# Side-chain replacements in an antibody Fv against a DNA-binding protein

A helical lysine, held by its side chain and its backbone alike, marked the site on the DNA-binding protein targeted by this antibody Fv. All structures and binding outcomes described here were computational predictions, and none was measured.

Target sequence: MSGNVWMFSDEIDDEDLEFMSHDYVTYNMACEYYRLGIKPVVCMAHEAGAVYKIRKKVLIRRSIFEAYLREQRKI

Starting Fv: VH: QVQLQQSGPEDVKPGASVKISCKASGYSITSSLYPWNWVKQSPGKGLEWLAHIIYGDPPSYNPSLKSRATLTVDKSSSTVYLELRSLTSEDSSVYYCARAGLYPSARDDVYWGQGTTVTVSS VL: DIVMTQTPSSLPVSLGDQASISCRSSQSLDYSDFGNYVEWYLQKPGQSPKLLIYKVSNRASGVPDRFSGSGSGTDFTLKISRVEAEDLGIYYCFQDDHKPPTFGAGTKLELK

This is the structural model for those sequences.
């Protein structure tokens, strides 16, 4: 399981930095980055209270979503 | 109840494009967070997820489409379109649209269109 | 991509038999912090697929209790306790835990 290694500063790559540069992300961006299906992403984003409607667009506030994901993994 | 009505059968030649429609009634596609999916069914290969769109987001595609597909939404008619380009005989299949369910605490029903048969032949 | 391997490909039965259909994923779907999004669909002849089971073991609305789903890790099972004529058709498992979502190849439930 190599997924936890990217959480340390010397393991962050350009893809991580690009994703982290967004305060808000689309459902599809979250699916791509976290390698999750659309159903779990939408369900968890709603449970976390991370879903916002901005100018008729629906976006996930990244920081809130990630805090929820970390809590669910019980780190 | 949500009902999905798809456009009729298509007979086309190799290299052509088709644009299949899926009209939703009983539900507005611009007021929902539900993914609208396209699924291909071919003899001998079963079901393959092709793409989805949630209104307001960019579409997401299966890499197997090799950038030959475009999903669009016409909000005034509550219609989702799948355009497939550069068709070959391998694209001869039945194409379904389907609205997924989203919430774990809600009924997670999936609503399917009736299917659209695409036949690619010389 | 996650490969969902269904067995058997064809399952001949008599009415009233118990039927069991297996679906195995190429990677564990367990140990996800977010649960399993494994579904089962039935496609009757001439019809669109219909959802039977969602999130491994939950029956969709209107699905009789003779259908049950179970599993974890890589192994998922659909059971029909007493097969009725209306249950004949092709069964597909499906995962949406990982992108892209993928279907099994199908199991045809048919009379002997």
């Amino acid at each position: 399981m190599s997924g936890n290694v990217w959480m340390f500063s010397d393991e962050i790559d350009d893809e991580d930095l690009e994703f982290m540069s967004h305060d808000y992300v689309t459902y599809n961006m979250a699916c791509e980055y976290y390698r999750l299906g659309i159903k779990p992403v939408v369900c968890m984003a709603h449970e976390a209270g991370a879903v916002y409607k901005i100018r008729k667009k629906v976006l996930i506030r990244r920081s809130i979503f990630e805090a929820y994901l970390r809590e669910q993994r019980k780190i | 109840q949500v009902q999905l009505q798809q456009s009729g059968p298509e007979d086309v030649k190799p290299g052509a494009s088709v644009k299949i429609s899926c009209k939703a009634s009983g539900y507005s596609i611009t007021s929902s967070l539900y993914p609208w999916n396209w699924v291909k069914q071919s003899p001998g290969k079963g079901l393959e997820w092709l793409a989805h769109i949630i209104y307001g987001d960019p579409p997401s595609y299966n890499p197997s489409l090799k950038s030959r597909a475009t999903l669009t939404v016409d909000k005034s008619s509550s219609t989702v379109y799948l355009e497939l380009r550069s068709l070959t005989s391998e694209d001869s299949s039945v194409y379904y649209c389907a609205r997924a369910g989203l919430y774990p605490s809600a009924r997670d029903d999936v609503y399917w269109g009736q299917g659209t048969t695409v036949t690619v032949s010389s | 991509d996650i490969v969902m391997t269904q067995t058997p490909s064809s399952l001949p039965v008599s009415l009233g038999d118990q039927a069991s259909i297996s679906c195995r994923s190429s990677q564990s779907l367990d140990y996800s912090d977010f649960g399993n999004y494994v579904e089962w669909y039935l496609q009757k002849p001439g019809q669109s697929p219909k959802l039977l089971i969602y999130k491994v073991s939950n029956r969709a609305s209107g699905v009789p209790d003779r259908f049950s789903g179970s599993g974890s890790g890589t192994d998922f099972t659909l059971k029909i306790s007493r097969v009725e004529a209306e249950d004949l058709g092709i069964y597909y498992c499906f995962q949406d835990d990982h992108k892209p979502p993928t279907f099994g190849a199908g199991t045809k439930l048919e009379l002997k």

Heavy- and light-chain residues carry the prefixes H: and L:, numbered sequentially along each chain, and target residues have no prefix. The lysine, K39, formed a salt bridge with L:E39 and lay in a stretch running from R35 to M44. Each round tested one replacement against the working design, the most favorable up to that point.

## Round 1

The first replacement was D to F at position L:96, in CDR-L3. The aspartate rested against G37 and K39 and hydrogen-bonded to the K39 backbone. The predicted effect was strongly negative, and the starting design was retained. The variant could not be placed reliably on the target. Phenylalanine cannot make that hydrogen bond, and its ring was probably too bulky so close to the target's main chain.

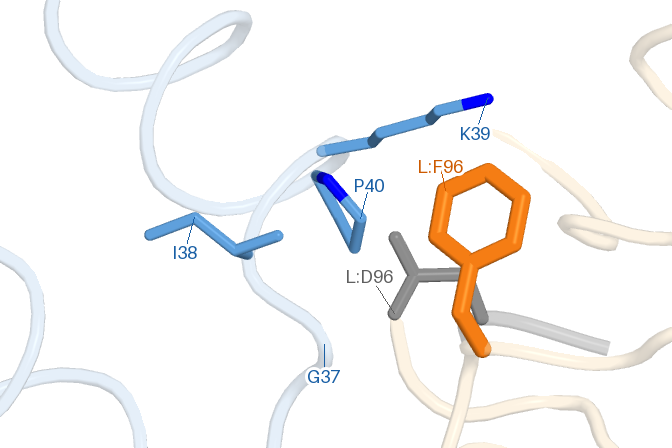
D to F at L:96, with the variant overlaid on the earlier pose, showing the old side chain in gray, the new one in orange and target residues G37 to P40 in blue. These views use one predicted model apiece and draw its polar contacts as dashes; the text counts only contacts that most of the models share.

## Round 2

In CDR-H3, the replacement was Y to W at position H:103, where tyrosine only grazed C43. Predicted affinity was essentially unchanged, and tyrosine stayed. Tryptophan reached H46, while L:D33 lost contact with Q72. There appeared to be room for a larger ring, but little reward for it.

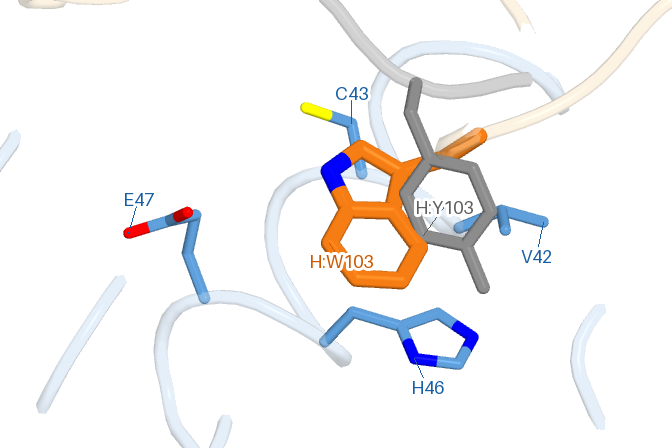
Y to W at H:103, beside V42, C43, H46 and E47.

## Round 3

The neighboring leucine, which lay against V42, was the subject of L to Q at position H:102. This was expected to reduce affinity and was discarded. No dependable binding geometry emerged. A polar amide is a poor partner for valine, so the loss of a hydrophobic contact was the likely cause.

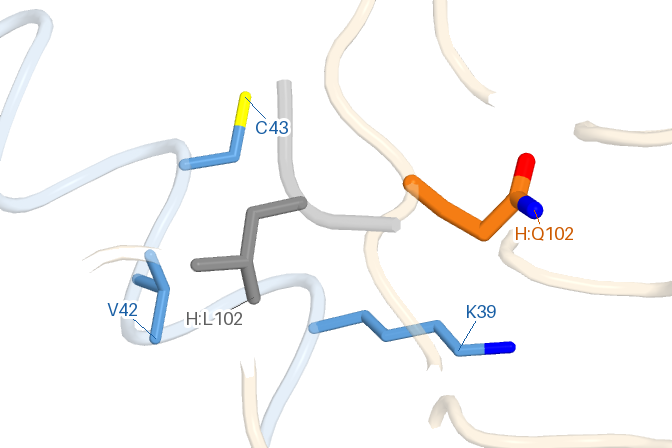
L to Q at H:102, near K39, V42 and C43.

## Round 4

In CDR-L1, Y to Q at position L:37 replaced a tyrosine that leaned on K39 and P40. The predicted effect was negative, so the working design stood. The variant's placement was uncertain, but a flexible amide presumably could not match the flat surface that a ring offers to proline and to the aliphatic stem of lysine.

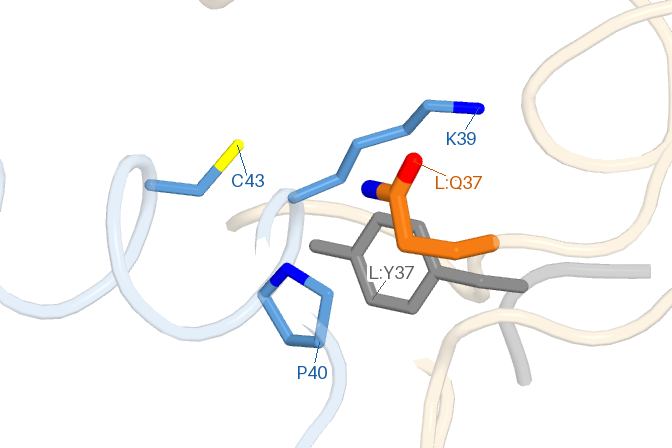
Y to Q at L:37, with K39, P40 and C43.

## Round 5

The same tyrosine over K39 and P40 was next changed by Y to R at position L:37. Arginine was expected to reduce affinity sharply and was rejected. Again the model gave no trustworthy arrangement. Besides removing the ring, this replacement would bring a positive charge close to K39, which may explain why it fared worse than glutamine.

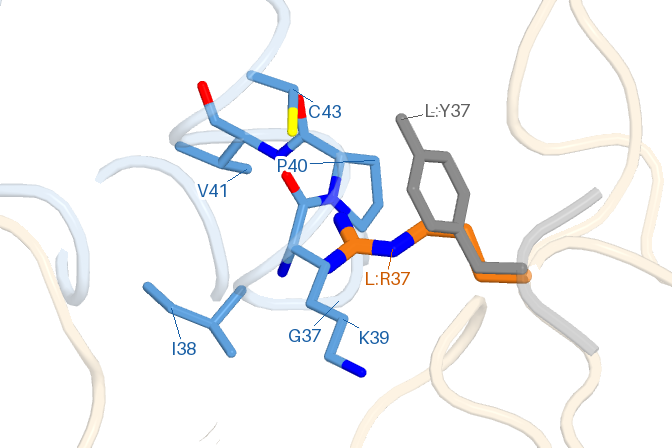
Y to R at L:37, with the variant overlaid on the earlier pose near G37 to V41 and C43.

## Round 6

Also in CDR-L1, F to V at position L:34 shortened a side chain that touched M44 and L69. The predicted effect was neutral, and phenylalanine was kept. Valine made no persistent contact with the target, and the contact between L:D33 and Q72 disappeared. These peripheral interactions therefore seemed to contribute little.

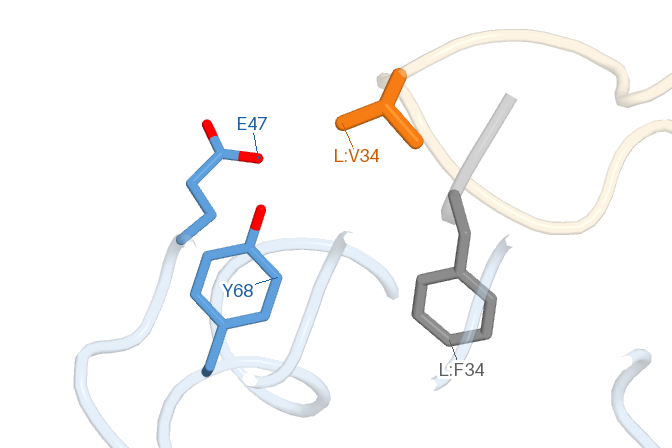
F to V at L:34, with the earlier binder overlaid on the new pose near E47 and Y68.

## Round 7

The CDR-L3 replacement H to Y at position L:98 involved a histidine hydrogen-bonded to the R35 backbone. It was expected to enhance affinity, and the variant became the working design. Tyrosine gave up the hydrogen bond and settled against L36, which L:Y31 now also touched. Elsewhere, L:D33 parted from Q72 and L:F34 from M44. Covering the loop leucine with aromatic rings was probably worth more than the original polar contact.

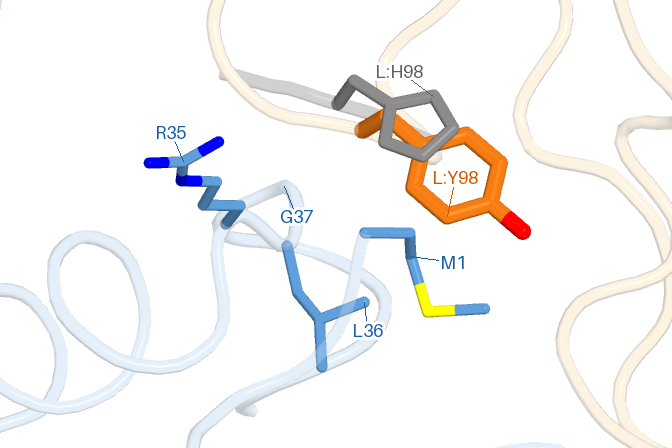
H to Y at L:98, near M1, R35, L36 and G37.

## Round 8

Y to F at position L:37 removed only the hydroxyl from the ring lying against K39 and P40. The predicted effect was positive, and the replacement was carried forward alongside L:Y98. Phenylalanine preserved both contacts and added C43. Other parts of CDR-L1 engaged as well: L:Y31 formed a main-chain hydrogen bond with K74, L:S32 met Q72, and L:D33 made a salt bridge to K74. This largely nonpolar patch seemed to suit a ring without a polar tip.

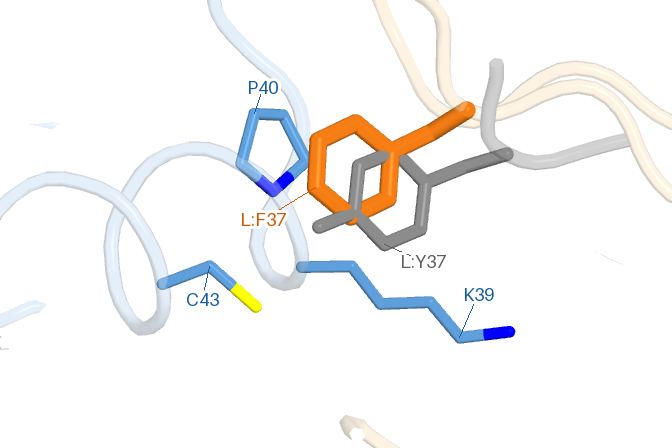
Y to F at L:37, alongside K39, P40 and C43.

## Round 9

D to K at position L:33 reversed the charge of the CDR-L1 residue now paired with K74. No appreciable change in affinity was predicted, and aspartate remained. Lysine formed a salt bridge with E47 instead, while the L:Y31 hydrogen bond to K74 and the L:S32 contact with Q72 were lost. With a partner available for either charge, one pairing apparently substituted for the other.

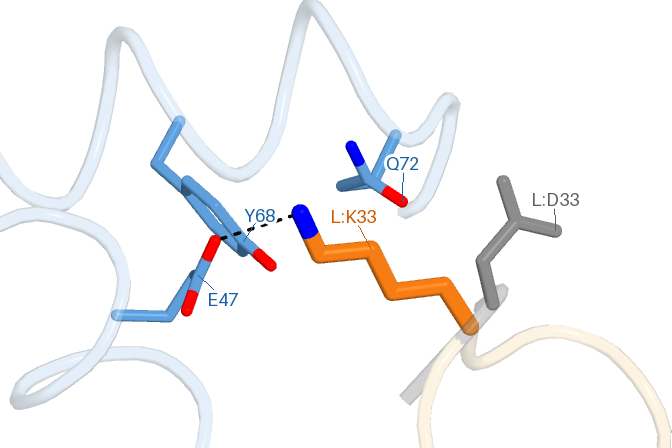
D to K at L:33, with the earlier binder overlaid on the new pose near E47, Y68 and Q72.

## Round 10

In CDR-H1, the replacement was L to V at position H:33. This leucine had touched V58 in the starting design but no longer had a consistent partner. The predicted effect was negligible, leaving the working design as it was. Valine just brushed V42, H:Y103 shifted from C43 to K39, and L:D33 lay more closely against K74. The position was probably too loosely engaged for a smaller side chain to matter.

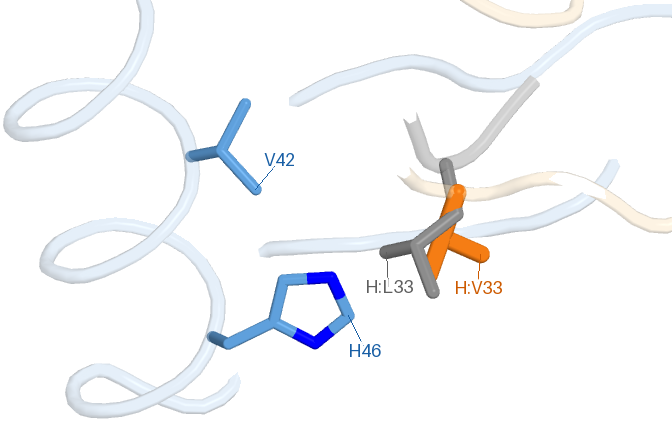
L to V at H:33, near V42 and H46.

## Round 11

F to L at position L:37 put a branched aliphatic group in place of the ring spanning K39, P40 and C43. A strongly negative effect was predicted, and phenylalanine was retained. Leucine reached only P40, and the hydrogen bond and salt bridge from CDR-L1 to K74 were lost. New contacts from H:D57 to the N28 backbone and from H:L102 to C43 did not compensate. Taken with glutamine and arginine, this suggested that the position needed a broad aromatic face, with hydrophobicity alone being insufficient.

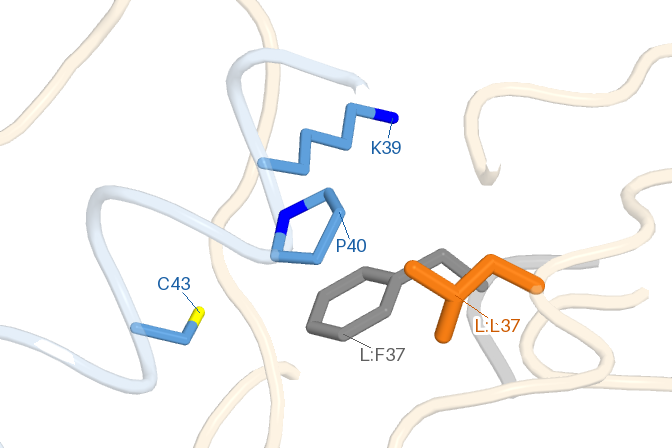
F to L at L:37, shown with K39, P40 and C43.

## Round 12

G to E at position H:101 added an acidic side chain to CDR-H3, where glycine made marginal contact with K39. Affinity was expected to stay about the same, and the replacement was not adopted. Glutamate found no lasting partner on the target. Being near a lysine in the earlier model was evidently not enough to produce a salt bridge.

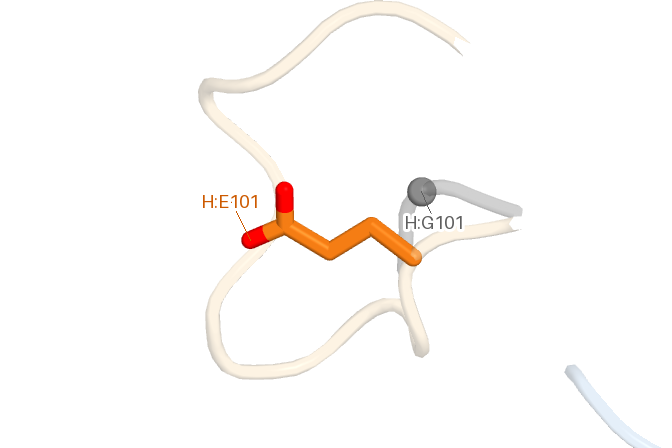
G to E at H:101, with no target residue close enough to be drawn.

## Round 13

In CDR-L3, the replacement was K to W at position L:99. The lysine lay along C31, E32 and R35, with a salt bridge to E32 and a main-chain hydrogen bond to R35. Tryptophan was expected to enhance affinity and joined the working design. It lost the salt bridge but kept the other interactions and extended to L36. Elsewhere, H:S60 met N28, H:Y103 met K39, and L:D96 hydrogen-bonded to the I38 backbone. Contacts from H:I54 to I38 and L:S32 to Q72 lapsed, as did the L:Y31 hydrogen bond to K74. The broad indole probably covered this helix end and loop well enough to outweigh the lost charge pair.

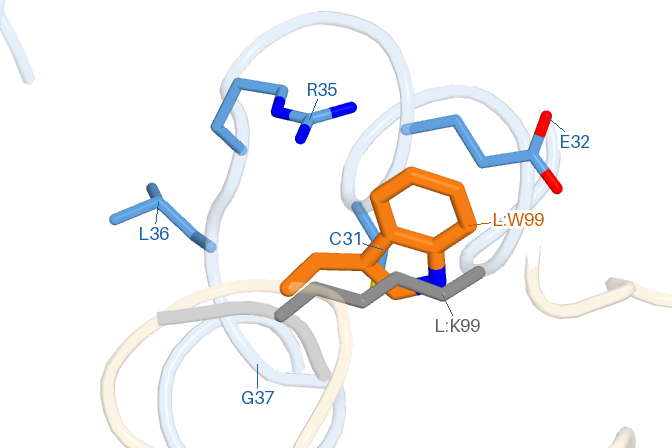
K to W at L:99, with C31, E32, R35, L36 and G37.

## Round 14

Y to F at position L:31 removed the hydroxyl from a CDR-L1 ring touching L36 and K74. The predicted effect was neither positive nor negative, so tyrosine stayed. Phenylalanine held on to L36 and exchanged K74 for M44 and R73, while H:Y103 moved from K39 toward V42 and H46. Either ring could cover L36, and the hydroxyl seemed unimportant.

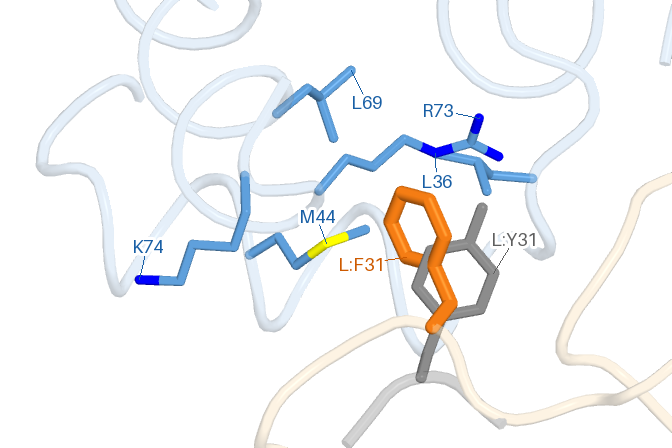
Y to F at L:31, among L36, M44, L69, R73 and K74.

## Round 15

D to S at position L:97 altered a CDR-L3 residue whose backbone hydrogen-bonded to that of G37. Little change in affinity was expected, and aspartate was kept. Serine preserved the bond, as was reasonable for an interaction that does not use the side chain.

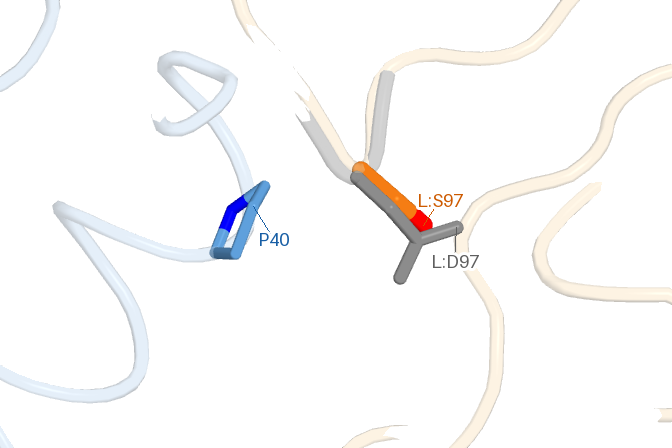
D to S at L:97, near P40.

## The resulting design and the target's preferences

The best design came from round 13 and combined H to Y at position L:98, Y to F at position L:37 and K to W at position L:99. Its interface was modelled with confidence, and its predicted affinity was far higher than that of the starting Fv.

Final Fv: VH: QVQLQQSGPEDVKPGASVKISCKASGYSITSSLYPWNWVKQSPGKGLEWLAHIIYGDPPSYNPSLKSRATLTVDKSSSTVYLELRSLTSEDSSVYYCARAGLYPSARDDVYWGQGTTVTVSS VL: DIVMTQTPSSLPVSLGDQASISCRSSQSLDYSDFGNFVEWYLQKPGQSPKLLIYKVSNRASGVPDRFSGSGSGTDFTLKISRVEAEDLGIYYCFQDDYWPPTFGAGTKLELK

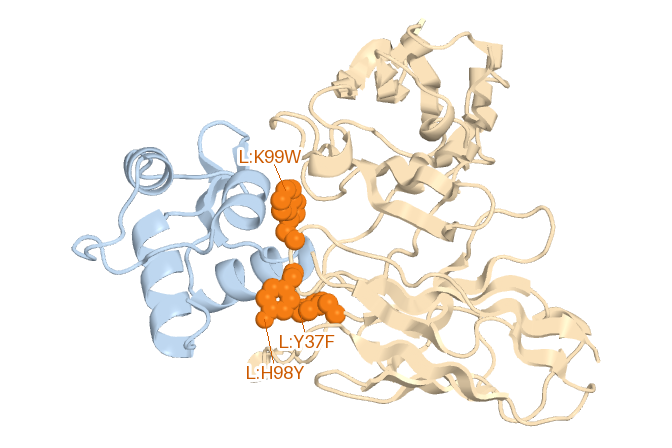
The whole final complex, with the target in pale blue, the binder in pale orange and side chains that differ from the start as orange spheres.

The predictions favored aromatic coverage of two neighboring patches: phenylalanine at L:37 over K39, P40 and C43, and tyrosine at L:98 with tryptophan at L:99 around L36 and the preceding helix end. Between them, they favored keeping the small hydrogen-bonding aspartate at L:96 against the I38 and K39 backbone, and on the heavy chain, a hydrophobic leucine at H:102 against I38 and V42. The L:E39 salt bridge to K39 and the hydrogen bonds from H:H52 and H:P58 to N28 were present in both the starting and final models, but went untested.

Positions L:31, L:33, L:34, L:97, H:33, H:101 and H:103 tolerated the replacements tried without predicted benefit, and swapping one peripheral salt bridge for another gained nothing. The changes to avoid, according to the predictions, were a bulky ring at L:96, a polar amide at H:102, and loss of the aromatic ring at L:37, whether to a polar, charged or aliphatic side chain.